The target was a RidA family protein from Pseudomonadota.

Target sequence: MHSSLQAVLPPGANPNSTFSPAVRAGGFLYISGMTALNEQREIVGVGDIAAQARYIYQKIAAILAQAGGNLSQVVETVDYVTTFDGYGQTADVRREVFGAGPFPAATGVLVSGLVRPAALIEIRAVAYLG

Starting minibinder sequence: SQEEKDIAEVKKIAEKDALKLAKELKKEGKIKEATLEGLIEYLKQFPTVVDFKYKGKKYWLVYEVKDGKLKVAVQLLR

The predicted pose of the binder on its target:
């Protein structure tokens, strides 16, 4: 039996990082919290929490593809937000991403800040890949 | 199923359109040459997700590199 933990290191992952972008453990994929940070290290959708959420789900989709999964396998999301302004609009994003459901279990909490000041939302996710 | 057939067709279209993505990335200054090789070098670091519509449904096309080769994963948005 192999180890129960496997890091998922998508292309461009920093090998010196002290955390993995995702970790597969058994049938589950644990995806690190992400902000809408792009390849140029800029936040996509400044001032627009729903646009940031959409971009984050695209990043999650890319990690899932690397692990052989897809968004329909997400079972849990946690939103860390720096404001509730516009947060309700992320429900439209979730309908686009997850369709008619069943939707992942969800938590949304207000935090005093995220690492990058322009980040309004950070999302971590868990997927069941089987 | 028809969904599976549509996803397969979208994947074929996305693979044919890889050079269109390369041209867009060059236009944006993200790659030097709009070639498959230039695209692959970029995607090794930055998997790229593209919005796509086909037969009234929305998709995300995930362009990535696996084993040194261009791969496309198709995500139906429900």
């Amino acid at each position: 039996m192999h180890s129960s933990l496997q890091a998922v290191l998508p292309p461009g992952a920093n090998p010196n990082s002290t955390f993995s972008p995702a970790v597969r453990a058994g049938g589950f994929l644990y995806i690190s919290g992400m902000t809408a940070l792009n390849e140029q290290r800029e936040i996509v959708g400044v001032g627009d929490i729903a646009a940031q959420a959409r971009y984050i789900y695209q990043k999650i989709a890319a990690i899932l593809a690397q692990a052989g999964g897809n968004l329909s396998q997400v079972v849990e999301t946690v939103d860390y937000v720096t404001t509730f302004d516009g947060y309700g609009q992320t429900a439209d994003v979730r309908r686009e991403v997850f369709g008619a459901g069943p939707f992942p279990a969800a938590t949304g909490v207000l935090v005093s800040g995220l690492v990058r000041p322009a980040a309004l939302i950070e999302i971590r996710a868990v997927a069941y890949l089987g | 199923s028809q969904e599976e057939k549509d996803i397969a067709e979208v994947k074929k279209i996305a693979e044919k359109d890889a050079l269109k993505l390369a041209k867009e990335l060059k236009k944006e200054g993200k790659i030097k040459e709009a070639t498959l090789e230039g695209l692959i070098e970029y995607l090794k670091q930055f998997p790229t997700v593209v919005d796509f519509k086909y037969k009234g449904k929305k998709y995300w096309l995930v362009y990535e590199v696996k084993d040194g080769k261009l791969k496309v994963a198709v995500q139906l948005l429900r």

All structures and binding effects described here were predicted by computation and are not experimental findings.

## Mutant 1

Aspartate in place of Gly38 and proline in place of Phe46 gave a large predicted loss in binding relative to the starting design, which served as the template. No reliable pose was found. The binder's Phe46, in a loop, had rested against target Glu39. Proline may have distorted that loop, although a charge added at helical position 38 could also have contributed.

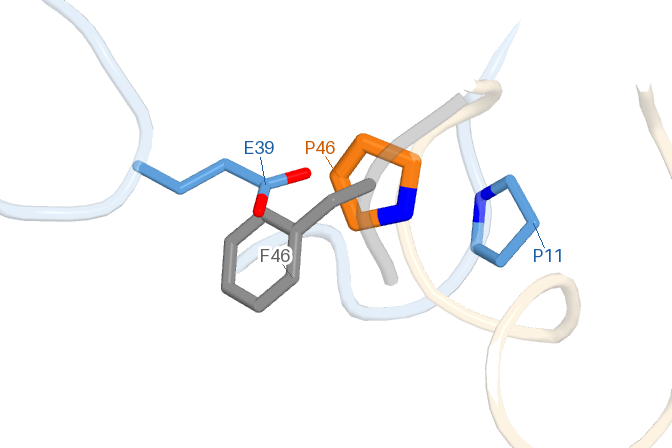
Proline in place of Phe46 near target Pro11 and Glu39, with the old side chain gray, the new one orange and target residues blue. These views use one predicted model apiece and draw its polar contacts as dashes; the discussion ignores those that don't recur across predictions.

## Mutant 2

The binder carrying lysine in place of Glu9 and glutamate in place of Lys44 matched the template in predicted binding. Its position 9 stayed clear of the target. Its Lys44, in the second helix, had made a backbone hydrogen bond with target Gly12, whereas glutamate only grazed Pro11 and Gly12. That bond appeared dispensable, and the template was kept.

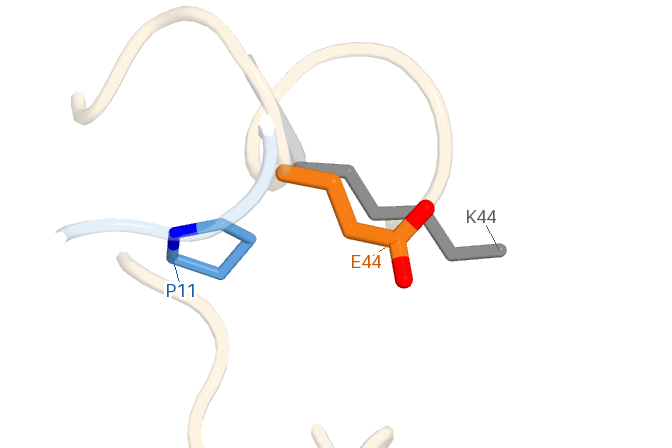
Glutamate in place of Lys44, with target Pro11.

## Mutant 3

With valine in place of Gln45 and glutamine in place of Val49, predicted binding was judged far worse. The binder's Gln45 had touched target Gly12, and Val49, on its first strand, had lain against target Gln58. No dependable pose emerged. Valine suits strands better than helices, so either mutation could have unsettled the local structure.

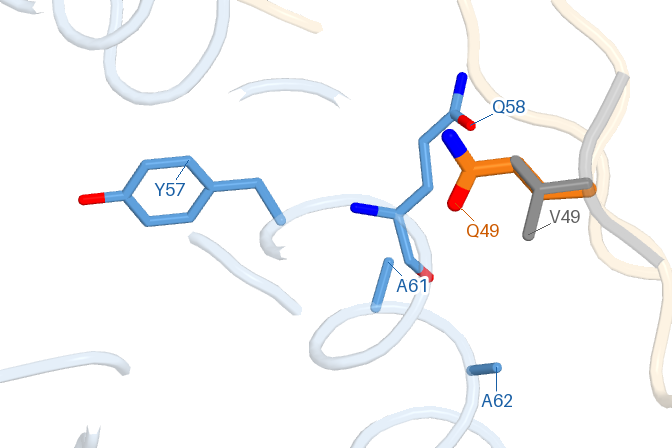
Glutamine in place of Val49, laid onto the template's pose, with target Tyr57, Gln58, Ala61 and Ala62.

## Mutant 4

Lysine in place of Tyr42, arginine in place of Phe46: predicted binding held steady. The binder's Lys42 replaced a hydrogen bond to target Glu39 with a salt bridge, while its Lys30 lost one to the same residue. The new arginine hydrogen-bonded to the backbone of target Leu37 but approached the target's like-charged Lys59. Gains and costs seemed to cancel, and neither mutation was retained.

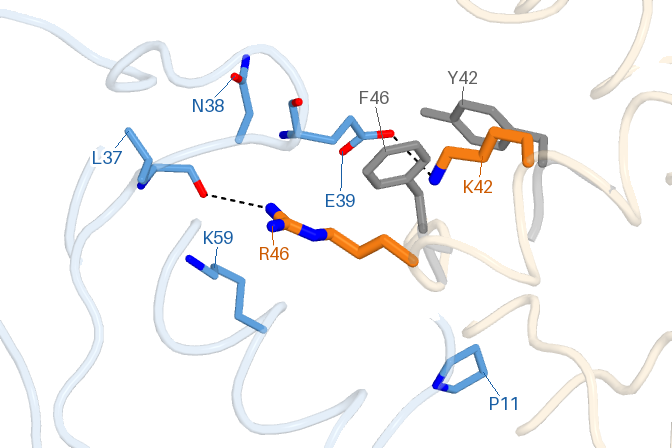
Arginine in place of Phe46 and lysine in place of Tyr42, with target Pro11, Leu37, Asn38, Glu39 and Lys59.

## Mutant 5

Aspartate in place of Glu64 and arginine in place of Ala73 shifted predicted binding unfavorably. Both original residues, on the binder's second and third strands, had faced target Ala65, the alanine only marginally. The mutant could not be placed with confidence, but a short carboxylate and a bulky cation were plausibly poor partners for that small nonpolar residue.

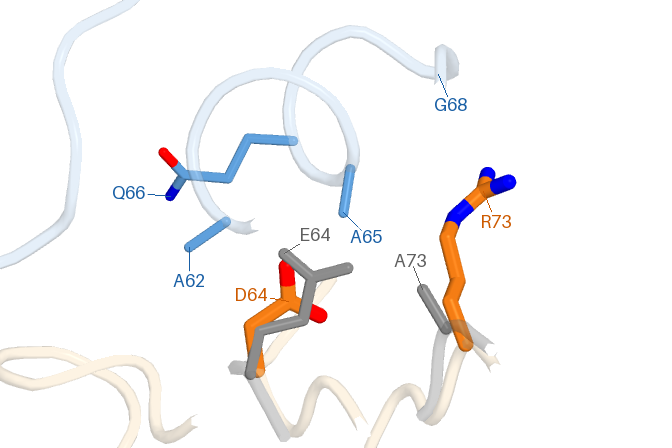
Aspartate in place of Glu64 and arginine in place of Ala73, with target Ala62, Ala65, Gln66 and Gly68.

## Mutant 6

For glutamine in place of Leu43 and leucine in place of Lys44, the predicted result was a loss in binding. Both new residues merely brushed the target's loop around Pro11. The backbone bond to target Gly12 disappeared, as did the contacts of binder Lys66 with target Ala65 and Gln66. Mutant 2 had tolerated similar losses, so the contacts did not readily explain the decline.

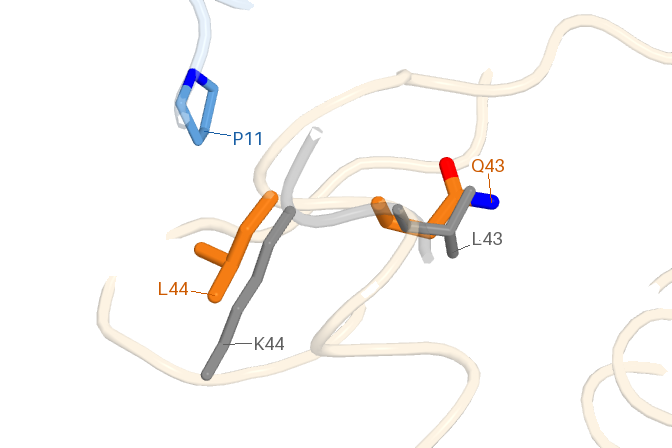
Leucine in place of Lys44 and glutamine in place of Leu43, with target Pro11.

## Mutant 7

Carrying glutamate in place of Lys44 and leucine in place of Glu64, the binder outperformed the template in predicted binding. Leucine took over the contact with target Ala65, setting a hydrocarbon side chain against a methyl group. The bond to target Gly12 and the contacts of binder Lys66 were lost. Since Glu44 had brought no gain in mutant 2, leucine was the likelier cause. This mutant became the template.

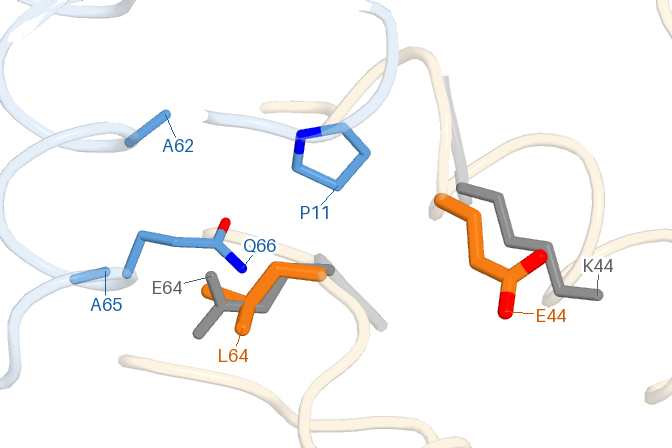
Leucine in place of Glu64 and glutamate in place of Lys44, with target Pro11, Ala62, Ala65 and Gln66.

## Mutant 8

With tyrosine in place of Phe46 and valine in place of Leu64, binding was predicted to be better. The binder's Val64 met target Ala62 and Gln66 as well as Ala65, and its Tyr46 added target Leu9 to Glu39. The pose shifted toward the target's N-terminal segment: binder Leu21 met Leu5, and binder Pro47 lay against Pro10 and made a backbone hydrogen bond with Val8. Hydrogen bonds to target Glu39 and Leu71 were given up.

The compact valine may have let the binder's sheet settle more closely on the target helix, though neither mutation was tested alone. Both were carried forward in the new template.

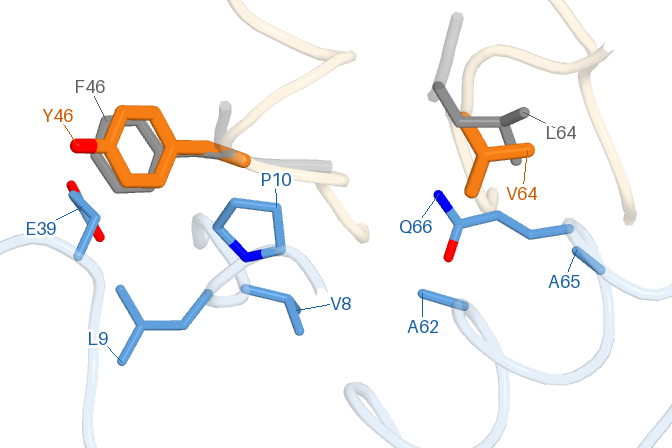
Tyrosine in place of Phe46 and valine in place of Leu64, with target Val8, Leu9, Pro10, Glu39, Ala62, Ala65 and Gln66.

## Mutant 9

Lysine in place of Glu33, lysine in place of Leu76: predicted binding deteriorated. Neither lysine engaged the target, and the binder's Leu76 had only skimmed target Glu96. Nevertheless, contacts with target Leu5, Val8 and Leu9 were lost. The effect was presumably indirect, perhaps through disturbed packing of the binder's third strand.

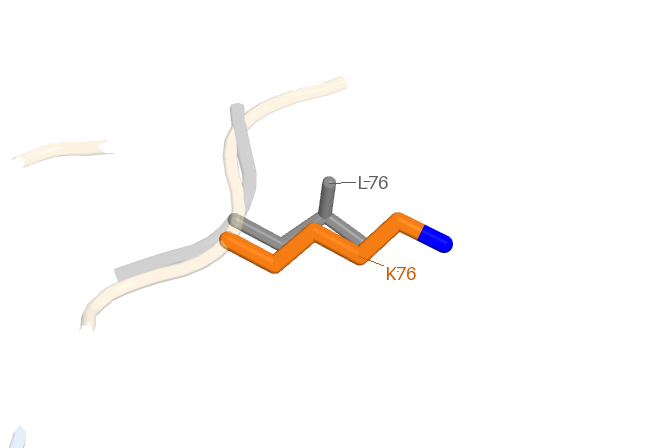
Lysine in place of Leu76, with no target residue near enough to be drawn.

## Mutant 10

Glutamate in place of Pro47 and methionine in place of Gln75 shifted predicted binding sharply downward. The pose moved, and the binder's position 47 left target Val8 and Pro10 for Pro11, Lys59 and Ala62. Its Met75 reached target Ala61, Ala65 and Asn70 in addition to Leu71, but the wider contact did not rescue the mutant. The rigid proline may have held the binder's loop in a useful shape.

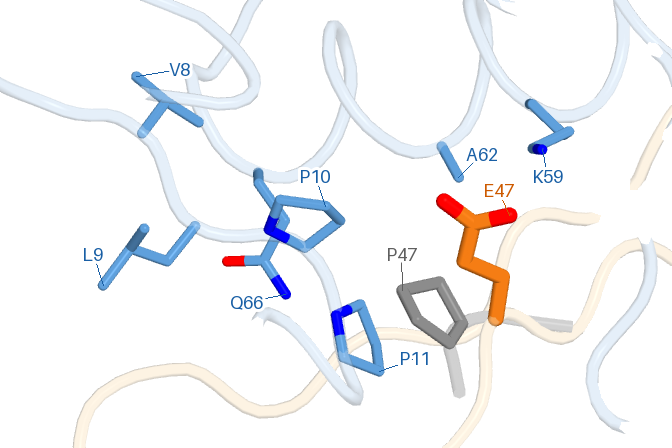
Glutamate in place of Pro47, with target Val8, Leu9, Pro10, Pro11, Lys59, Ala62 and Gln66.

## Mutant 11

Asparagine in place of Phe52 and glutamine in place of Arg78 produced a predicted loss in binding. The binder's position 52 gave up faint contact with target Met1 and His2. Its terminal glutamine kept the backbone bond to target Glu96 but no longer reached Ala100, and its Lys58 lost a salt bridge to Glu96. Smaller side chains may have loosened this end of the interface.

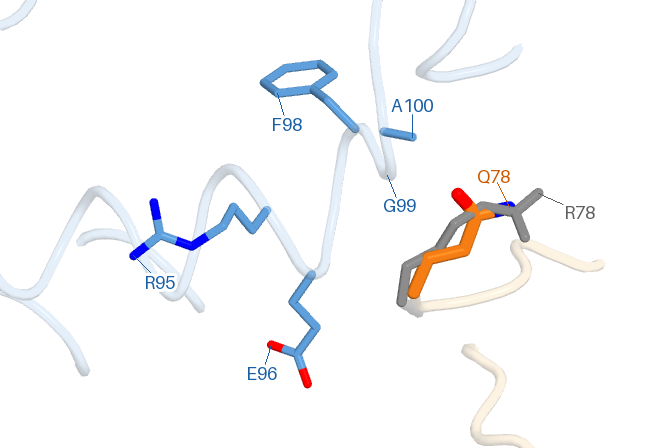
Glutamine in place of Arg78, with target Arg95, Glu96, Phe98, Gly99 and Ala100.

## Mutant 12

The binder carrying histidine in place of Tyr46 and tyrosine in place of Val49 fell far below the template in predicted binding. Its Val49 had touched target Val8 and Gln58 and bonded to the backbone of Gln6. In a shifted pose, tyrosine lay against target Gln58, Lys59 and Ala62 instead. Histidine hydrogen-bonded to target Glu39 but lost Leu9. Together with mutant 3, this suggested that position 49 had little room for larger residues.

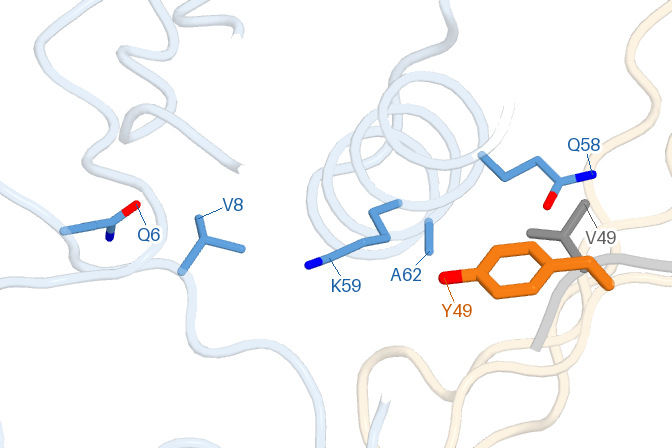
Tyrosine in place of Val49, with target Gln6, Val8, Gln58, Lys59 and Ala62.

## Mutant 13

With isoleucine in place of Val50 and phenylalanine in place of Val64, predicted binding was judged equivalent. The binder's position 50 lost target Leu5, and Phe64 kept target Ala65 and Gln66 but not Ala62. The pose shifted away from target Val8 and Leu9, while binder Tyr42 regained its hydrogen bond to Glu39. Position 64 evidently accepted nonpolar residues of several sizes. The template stood.

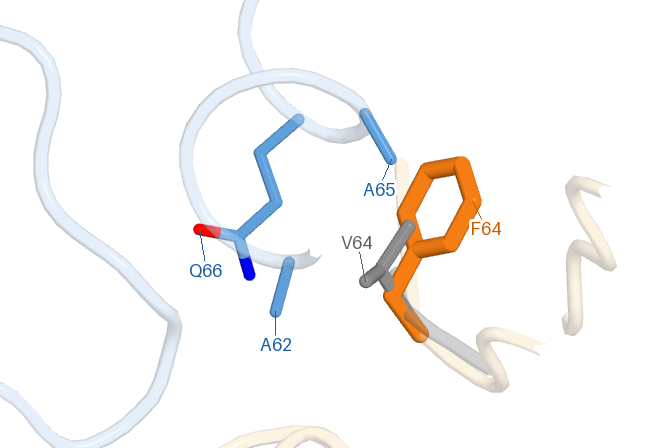
Phenylalanine in place of Val64, with target Ala62, Ala65 and Gln66.

## Mutant 14

Proline in place of Tyr46, arginine in place of Lys58: predicted binding deteriorated greatly, and no trustworthy pose remained. The binder's Tyr46 had covered target Leu9 and Glu39, and its Lys58 had paired with Glu96. Arginine preserved the charge, so suspicion fell on proline, which had accompanied the same collapse in mutant 1.

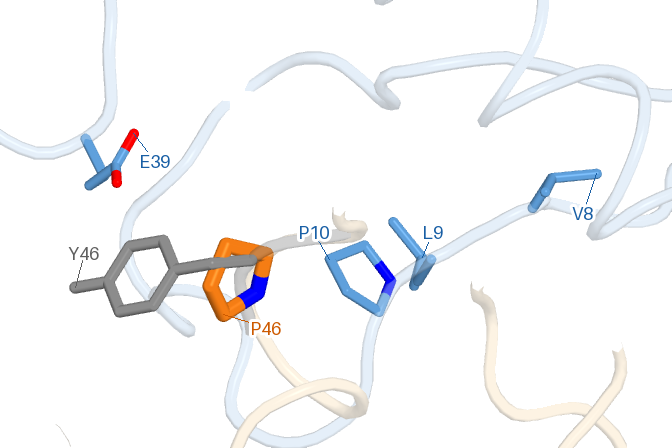
Proline in place of Tyr46, with target Val8, Leu9, Pro10 and Glu39.

## Mutant 15

Asparagine in place of Asp51 and arginine in place of Leu77 moved predicted binding far below the template. The binder's position 51 traded its salt bridge with target Arg54 for a hydrogen bond to Ser4. Its Arg77 paired with target Glu96, which binder Lys58 relinquished, but also sat near Arg54. That target arginine thus lost a counter-charge and gained a like-charged neighbor, a probable source of the decline.

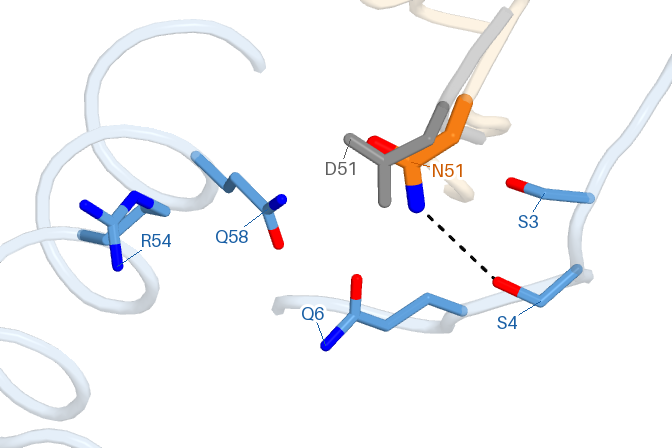
Asparagine in place of Asp51, with target Ser3, Ser4, Gln6, Arg54 and Gln58.

## Mutant 16

For tyrosine in place of Glu44 and glycine in place of Lys58, the predicted result was parity with the template. The binder's Tyr44 lay against target Pro11 and restored the backbone bond to Gly12, while glycine abolished the salt bridge to target Glu96. The pose again drew away from target Leu5, Val8 and Leu9. The salt bridge was apparently either minor or compensated for, and the template was unchanged.

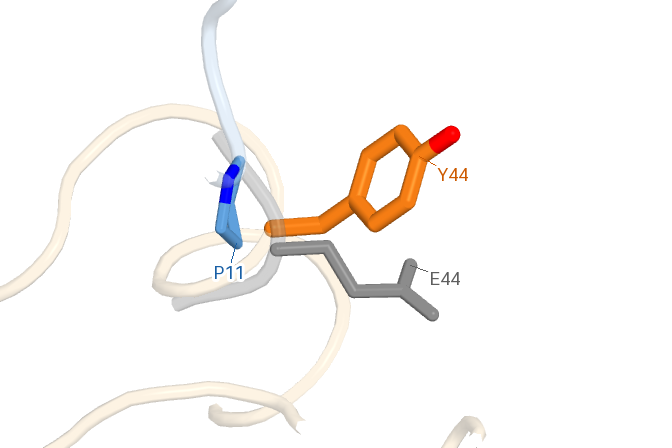
Tyrosine in place of Glu44, with target Pro11.

## Mutant 17

Carrying isoleucine in place of Glu44 and alanine in place of Leu77, the binder underperformed the template in predicted binding. Its Ile44 made no lasting contact. Its Leu77 had lightly touched target Arg54 and Glu96, whereas alanine rested on Glu96 only. Contacts with target Leu9 and Pro10 and the salt bridge to Glu96 were lost, suggesting a diffuse loosening that could not be assigned to either mutation.

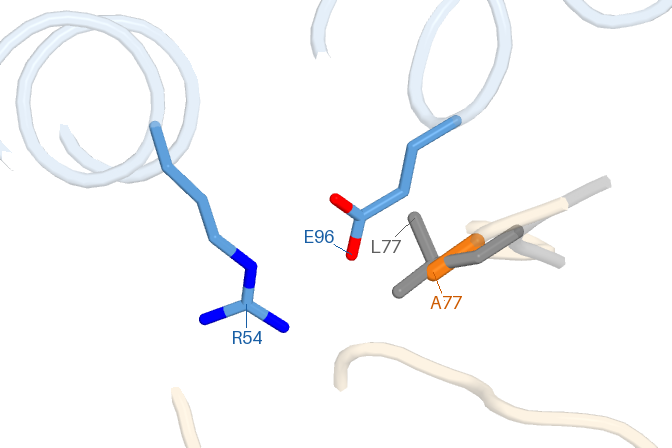
Alanine in place of Leu77, with target Arg54 and Glu96.

## Mutant 18

With lysine in place of Ala8 and phenylalanine in place of Tyr46, predicted binding was judged about equal, and the template was kept. The binder's position 8 lay outside the interface. Phenylalanine retained target Glu39 but lost Leu9. The tyrosine hydroxyl therefore seemed to matter little, which pointed to Val64 as the likelier contributor in mutant 8.

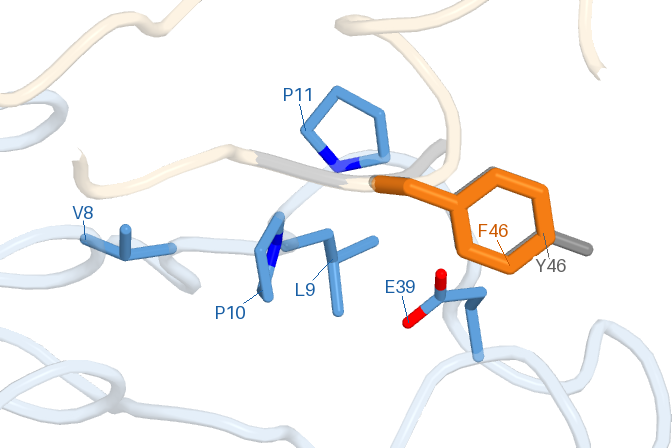
Phenylalanine in place of Tyr46, with target Val8, Leu9, Pro10, Pro11 and Glu39.

## Mutant 19

Arginine in place of Glu28, isoleucine in place of Leu77: predicted binding declined. The binder's first helix lost a slight touch between position 28 and target Leu5, and its Ile77 rested on target Glu96. The pose shifted, shedding contacts with target Leu5, Val8 and Leu9. Every replacement of Leu77 had accompanied a loss, hinting that its shape mattered, although it was never changed alone.

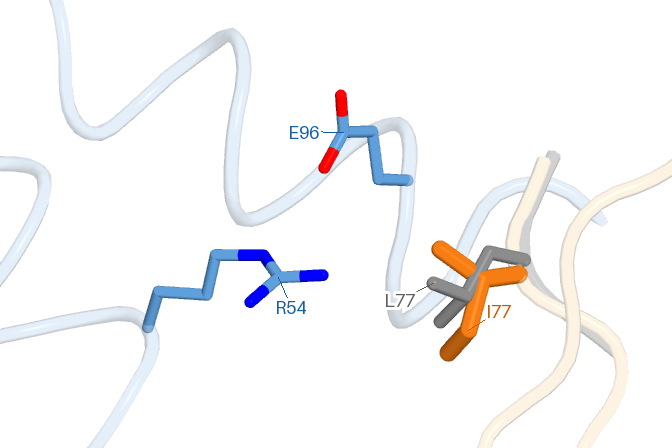
Isoleucine in place of Leu77, with target Arg54 and Glu96.

## The resulting design

The best design overall was mutant 8, predicted to bind far better than the starting design and modelled with a confident interface. It carried glutamate in place of Lys44, tyrosine in place of Phe46 and valine in place of Glu64.

Final sequence: SQEEKDIAEVKKIAEKDALKLAKELKKEGKIKEATLEGLIEYLEQYPTVVDFKYKGKKYWLVYVVKDGKLKVAVQLLR

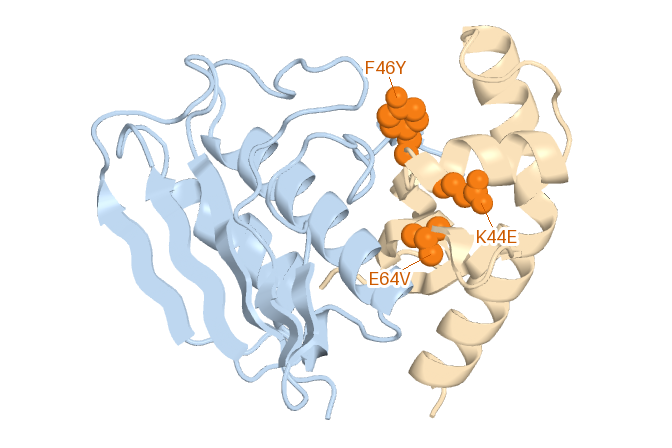
The whole final complex, with the target pale blue, the binder pale orange and side chains that differ from the start as orange spheres.

## What the target favored

The predictions favored a largely nonpolar binder sheet laid across the target helix from Arg54 to Gln66. The binder's Trp60, never mutated, spanned target Arg54, Tyr57, Gln58, Ala61, Leu71 and Val97, with Val62 beside it on Ala61 and Ala62. The clearest preference was for a hydrophobic residue at binder position 64, facing target Ala65, where valine or phenylalanine served well.

Along the target's N-terminal segment, the predictions favored a compact valine at binder position 49, proline at 47 and an aromatic ring at 46. At the other end of the interface, they favored Asp51 opposite target Arg54, with Leu77 and Arg78 near target Glu96. Because mutations came in pairs, these preferences remained inferences.

The changes to avoid, on these predictions, were proline at binder position 46, larger side chains at 49, an acidic residue at 64 and positive charge near target Arg54. Added hydrogen bonds or salt bridges to target Glu39 brought no predicted gain.